# Mutating a minibinder against a GntR family regulator

The target was a GntR family transcriptional regulator from Alphaproteobacteria.

Target sequence: MSDRATPLRDSATLTEAAYEALRIDIIRGARAPGERLRIERLKQLYEVGPTPLREALQRLSADGLVVANGNRGFSVVTLDIAEFDDINIARTAVETEALRLSIANGDDAWEAGIVSAAYRMEKADAELAASGSETLDRWEETNDAFHHAMVAACGSNWLLRIRKNLHDQCERYRRASVYLRRGDRNLRSEHKAIAEAVLARDTERACALTQAHYARTASNLAEDFATRTPSSGKDSRTGTGAQ

Starting binder sequence: DDEEEEEEEIFRELAILLERLEIAIEQGDREAIRELRAEFRRLRRKFADVDDELIKKAFRTVEALLKKAE

All structures and binding outcomes described here were predicted by computation, and none was measured.

## Thr61 to Ile

Mutating Thr61 to Ile in the binder's third helix gave a variant that scored below the starting design, which remained the running best. Both side chains touched target Glu111 and Ala112, but Ile lacks a hydroxyl, which may have suited the acidic neighbor. Elsewhere, binder Leu65 lost contact with target Asp108, while binder Glu8 gained a salt bridge to target Arg188.

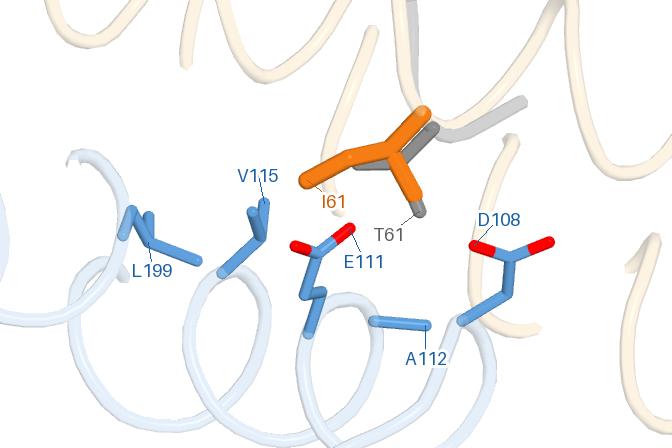
Thr61 to Ile near target Asp108, Glu111 and Ala112, with the old side chain gray, the new one orange and target residues blue. These views use one predicted model apiece and draw its polar contacts as dashes; the discussion ignores those that don't recur across predictions.

## Ala15 to Ser, Glu22 to His and Ala64 to Arg

The predicted effect of combining Ala15 to Ser, Glu22 to His and Ala64 to Arg was negative. In the first helix, Ser15 still met target Tyr119, but His22 only grazed target Ala109, whereas Glu22 had rested against Ala112. In the third, Arg64 formed salt bridges with target Asp108 and Glu111, while binder Lys57 stopped packing against Glu111. No single mutation could be blamed.

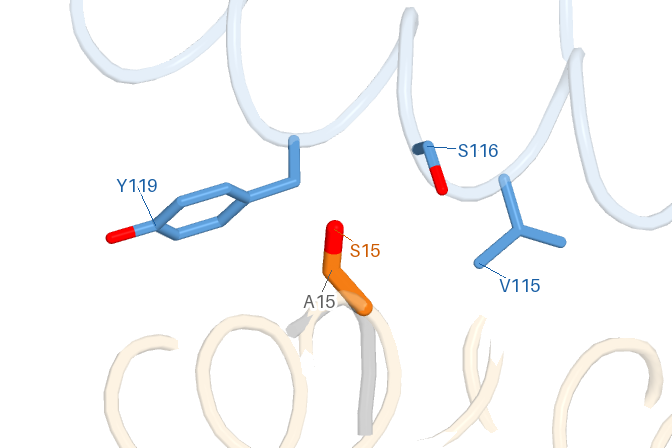
Ala15 to Ser beside target Val115, Ser116 and Tyr119.

## Leu65 to Ala

Leu65 to Ala made the binder far less likely to bind, by the model. Leu65, late in the third helix, had leaned against target Asp108, and the variant could not be placed reliably. A methyl group was probably too small to preserve that contact or support the binder's own fold.

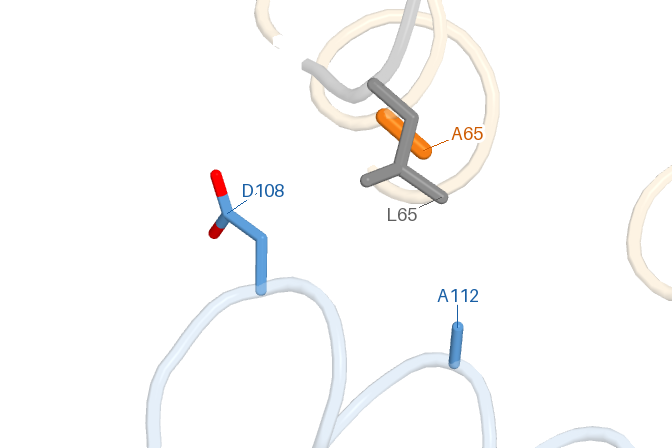
Leu65 to Ala, overlaid on the earlier pose, near target Asp108 and Ala112.

## Ala64 to Gly

With Ala64 to Gly, the binder was predicted to bind more weakly. Either residue only brushed target Asp108, although binder Glu22 lost its contact with target Ala112. Glycine's flexibility may have loosened the third helix.

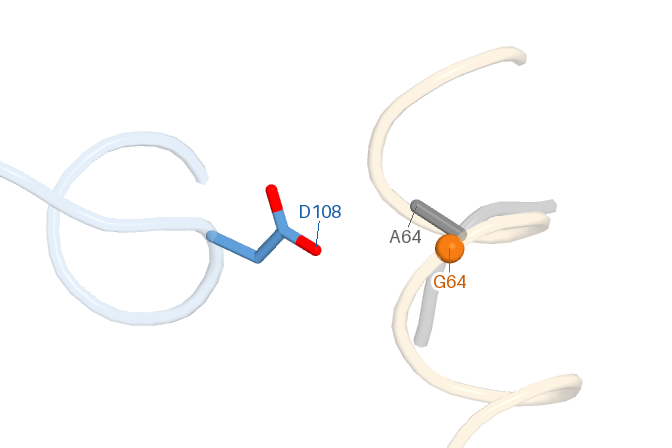
Ala64 to Gly beside target Asp108.

## Arg12 to Gln

The Arg12 to Gln variant scored below the running best. Both residues lay against target Tyr119 from the first helix, so the contacts did not explain the decline. Arginine can interact favorably with an aromatic ring through its positive charge, which glutamine lacks.

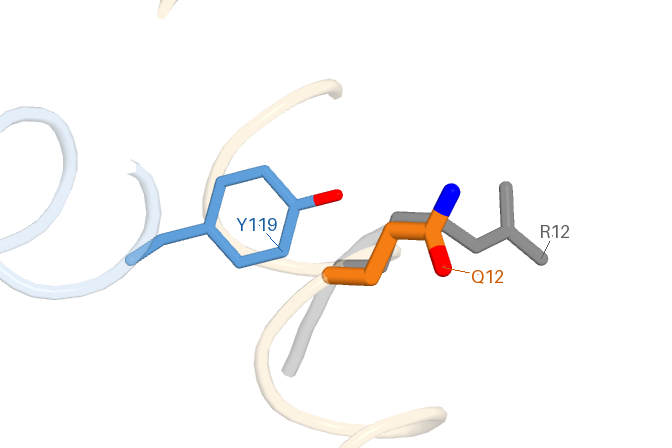
Arg12 to Gln beside target Tyr119.

## Lys57 to Asn

Lys57 to Asn had a negative predicted effect. From the third helix, Lys57 had touched target Leu199 and formed a salt bridge with Glu111. The variant's position on the target was uncertain, but short, polar asparagine would be a poor substitute for lysine's hydrocarbon stem beside Leu199.

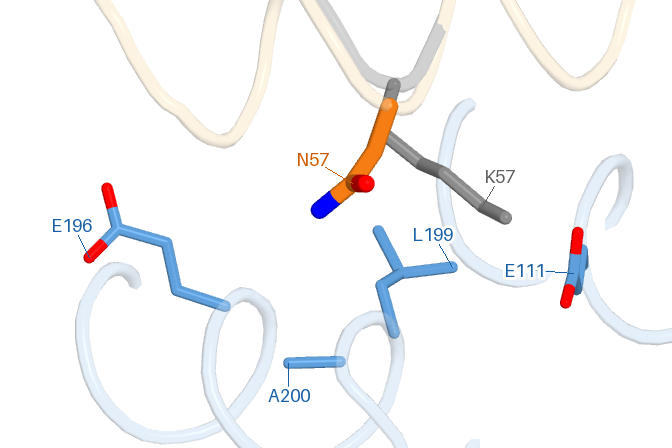
Lys57 to Asn near target Glu111, Glu196, Leu199 and Ala200.

## Leu65 to His

Changing Leu65 to His left the binder scoring far below the running best. The model found no dependable arrangement to replace the one with leucine against target Asp108. Since both alanine and a polar ring fared badly, this position appeared to need nonpolar bulk.

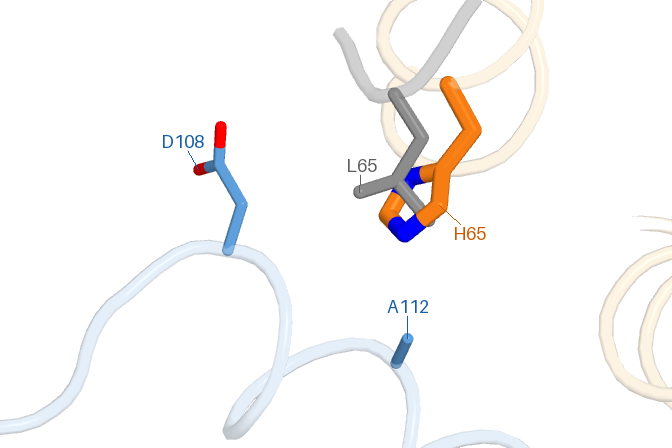
Leu65 to His near target Asp108 and Ala112.

## Leu18 to Pro

The predicted effect of Leu18 to Pro was strongly negative. Leu18 had covered the nonpolar target residues Ala112 and Val115, and the variant had no well-defined placement. Proline lacks a backbone amide hydrogen, so it probably disrupted the first helix as well as removing hydrophobic contact.

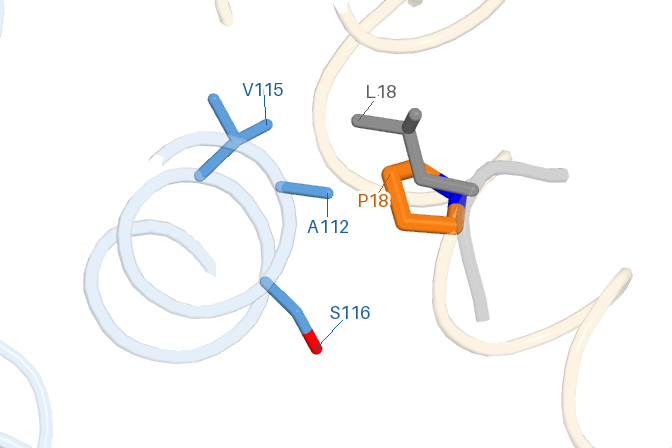
Leu18 to Pro near target Ala112, Val115 and Ser116.

## Glu4 to Ile, Glu19 to Pro and Leu54 to Lys

A variant carrying Glu4 to Ile, Glu19 to Pro and Leu54 to Lys was much less likely to bind, by the model, and its docking was uncertain. Glu4 had made no consistent target contact, Glu19 had paired with target Arg120, and Leu54 had rested against target Lys192 and Glu196. Proline within the first helix and a new positive charge near Lys192 were both plausible causes.

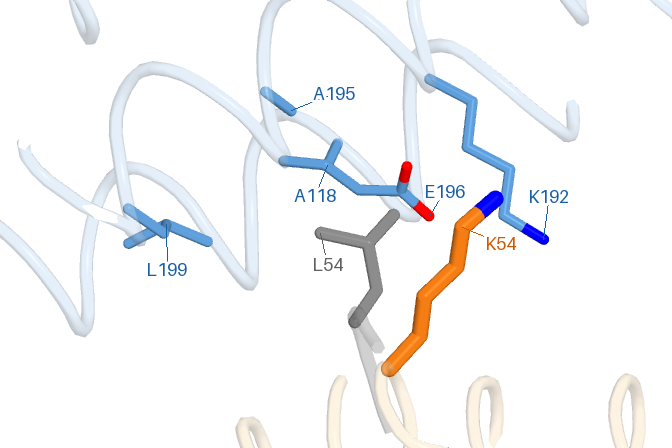
Leu54 to Lys, overlaid on the earlier pose, near target Lys192, Ala195 and Glu196.

## Glu19 to Ala, Asp52 to Lys and Leu54 to Trp

Together, Glu19 to Ala, Asp52 to Lys and Leu54 to Trp scored far below the running best, with no reliable placement. The first two removed the acidic partners of target Arg120 and Lys192. Lysine at loop position 52 might also repel Lys192, despite complementing target Glu196, and tryptophan might crowd the same site. These effects could not be separated.

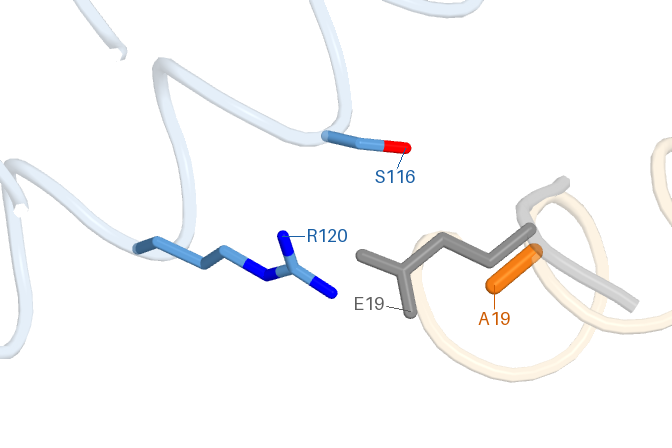
Glu19 to Ala, overlaid on the earlier pose, near target Ser116 and Arg120.

## Leu54 to Gly

Leu54 to Gly alone was predicted to bind far more weakly. It removed the side chain that had lain against target Lys192 and Glu196, and the model could not settle on a complex. Both residues have hydrocarbon stems, so this spot near the start of the third helix probably supplied an important hydrophobic anchor.

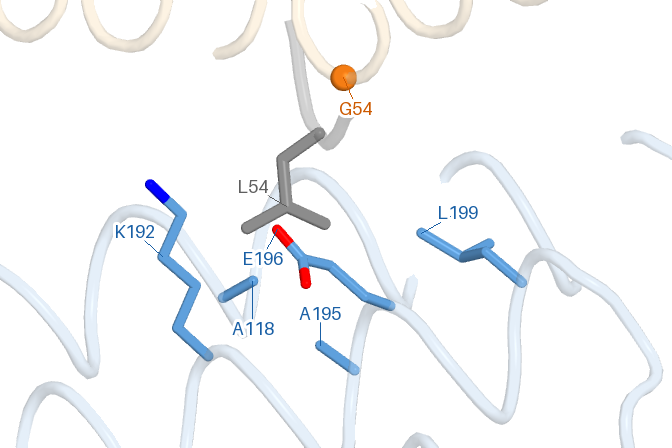
Leu54 to Gly, overlaid on the earlier pose, near target Ala118, Lys192 and Glu196.

## Phe11 to Leu

By the model, Phe11 to Leu made binding less likely. In the first helix, the ring had spanned target Ala118, Tyr119 and Glu122, whereas leucine reached only Tyr119. Binder Glu22 also lost contact with target Ala112. A broad, flat side chain seemed to cover this surface better.

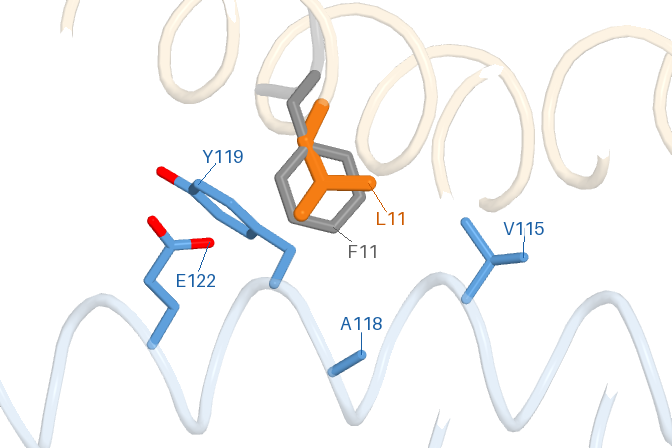
Phe11 to Leu near target Ala118, Tyr119 and Glu122.

## Arg12 to Ile, Leu54 to Arg and Ala58 to Val

Combining Arg12 to Ile, Leu54 to Arg and Ala58 to Val had a strongly negative predicted effect. The original residues had met target Tyr119, Lys192 with Glu196, and Val115, respectively, but the variant could not be positioned with confidence. Charge at the apparent anchor, or valine crowding Val115, may have contributed. The starting design was still the running best.

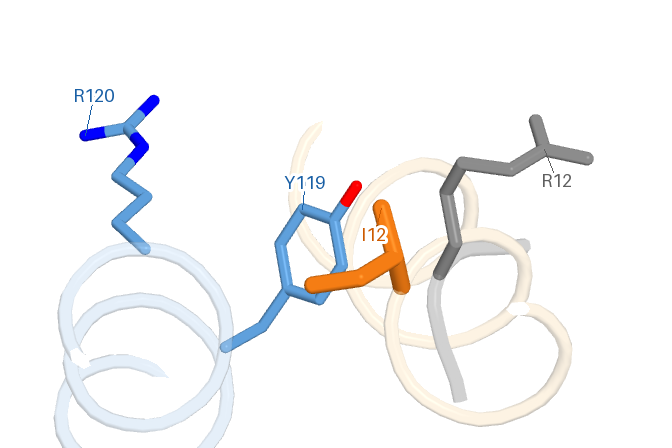
Arg12 to Ile, overlaid on the earlier pose, near target Tyr119 and Arg120.

## Lys57 to Leu, Ala58 to Gly and Ala64 to Arg

With Lys57 to Leu, Ala58 to Gly and Ala64 to Arg, the variant scored far above the running best and replaced it. Leu57 gave up the salt bridge to target Glu111 but lay against the nonpolar Leu199 and Ala200. Gly58 made less contact with target Val115 than alanine had, while binder Leu14 now reached that valine. Binder Thr61 lost contact with target Ala112.

Arg64, where alanine had only grazed target Asp108, formed salt bridges with both Asp108 and Glu111. It may thus have taken over charge pairing while Leu57 covered a hydrophobic patch. However, the same bridges had appeared in an earlier, lower-scoring variant, so the credit belonged to the combination.

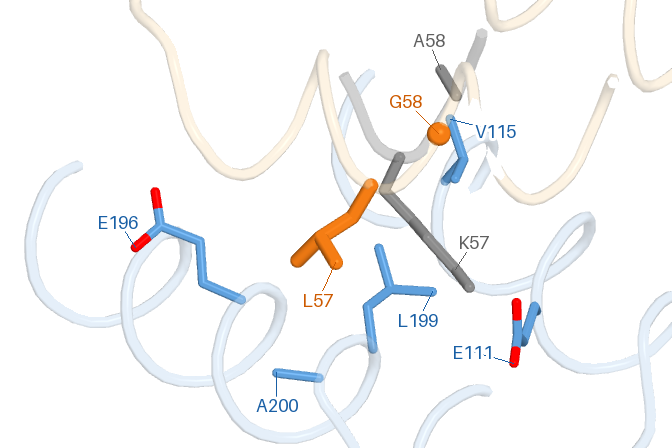
Lys57 to Leu and Ala58 to Gly near target Glu111, Val115, Leu199 and Ala200.

## Phe11 to Ile, Ala15 to Glu and Leu65 to Ile

Adding Phe11 to Ile, Ala15 to Glu and Leu65 to Ile gave a variant predicted to bind far more weakly than the new running best. The binder shifted on the target. Ile11 touched target Ser116 and Tyr119 but not Ala118 or Glu122. Glu15 traded alanine's contact with Tyr119 for a hydrogen bond to target Ser116 and a salt bridge to Arg120, while Ile65 kept contact with target Asp108.

Binder Glu8 paired with target Lys123 and binder Leu54 reached target Ala118, but binder Arg12 left Tyr119, and binder Leu14 and Leu18 left Val115. The new contacts apparently could not offset the lost packing.

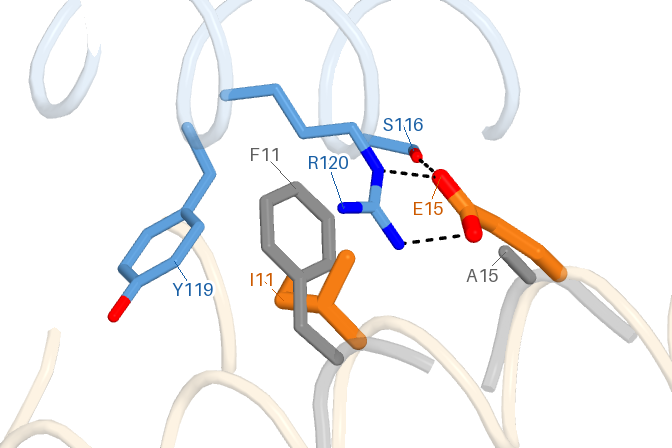
Phe11 to Ile and Ala15 to Glu near target Ser116, Tyr119 and Arg120, with the old binder overlaid on the new pose.

## Thr61 to Ile

Made in the updated running best, Thr61 to Ile again had a negative predicted effect. Here the threonine had formed a hydrogen bond with target Glu111. Isoleucine kept the contact without that bond, and binder Leu57 lost touch with target Ala200. Both results at this position suggested a preference for the hydroxyl.

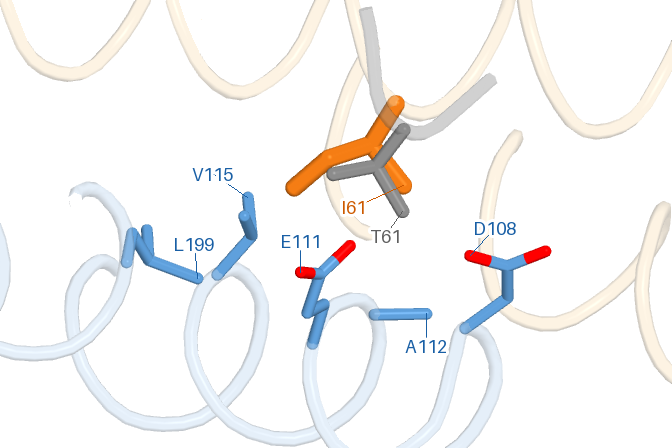
Thr61 to Ile near target Glu111, Ala112 and Leu199.

## Leu54 to Phe

The Leu54 to Phe variant was predicted to bind more tightly and became the running best. Leucine had touched target Lys192, Ala195 and Glu196. Phenylalanine left Lys192, kept the other contacts, extended to Val115, Ala118 and Leu199, and added a backbone hydrogen bond with Glu196. Its ring probably filled the nonpolar space between the target's helices more completely.

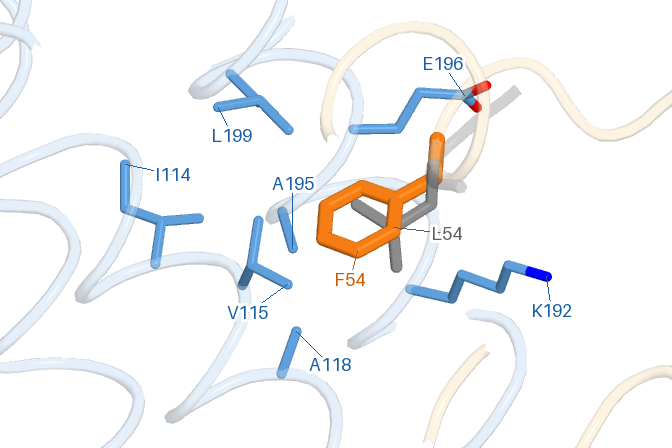
Leu54 to Phe among target Val115, Ala118, Ala195, Glu196 and Leu199.

## The final design

The best design overall carried Leu54 to Phe, Lys57 to Leu, Ala58 to Gly and Ala64 to Arg. It scored far above the starting design, with a confidently predicted interface.

Final binder sequence: DDEEEEEEEIFRELAILLERLEIAIEQGDREAIRELRAEFRRLRRKFADVDDEFIKLGFRTVERLLKKAE

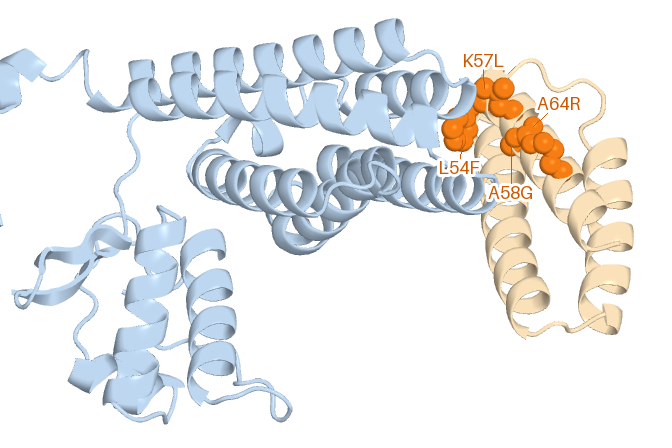
The final complex, with the target pale blue, the binder pale orange and side chains that differ from the start as orange spheres.

## What this target wants from a binder

The predictions favored hydrophobic coverage of the target's helices. On the binder's first helix, Phe11 and Arg12 lay against target Tyr119, while Leu14 and Leu18 covered Val115. On the third, Phe54 reached between target Ala118 and Ala195, Leu57 covered Leu199 and Ala200, and Leu65 supplied nonpolar bulk beside Asp108.

Complementary polar groups surrounded this core. Binder Thr61, Arg64 and Lys68 served the acidic patch at target Asp108 and Glu111, while binder Glu19 and Asp52 paired with target Arg120 and Lys192. Of these, only Thr61 was tested alone.

The predictions disfavored proline within the first helix, shrinking Phe11, Leu54 or Leu65, and trading core packing for new salt bridges. Lysine, arginine and tryptophan at position 54 appeared only in low-scoring combinations, leaving phenylalanine the best-supported choice there.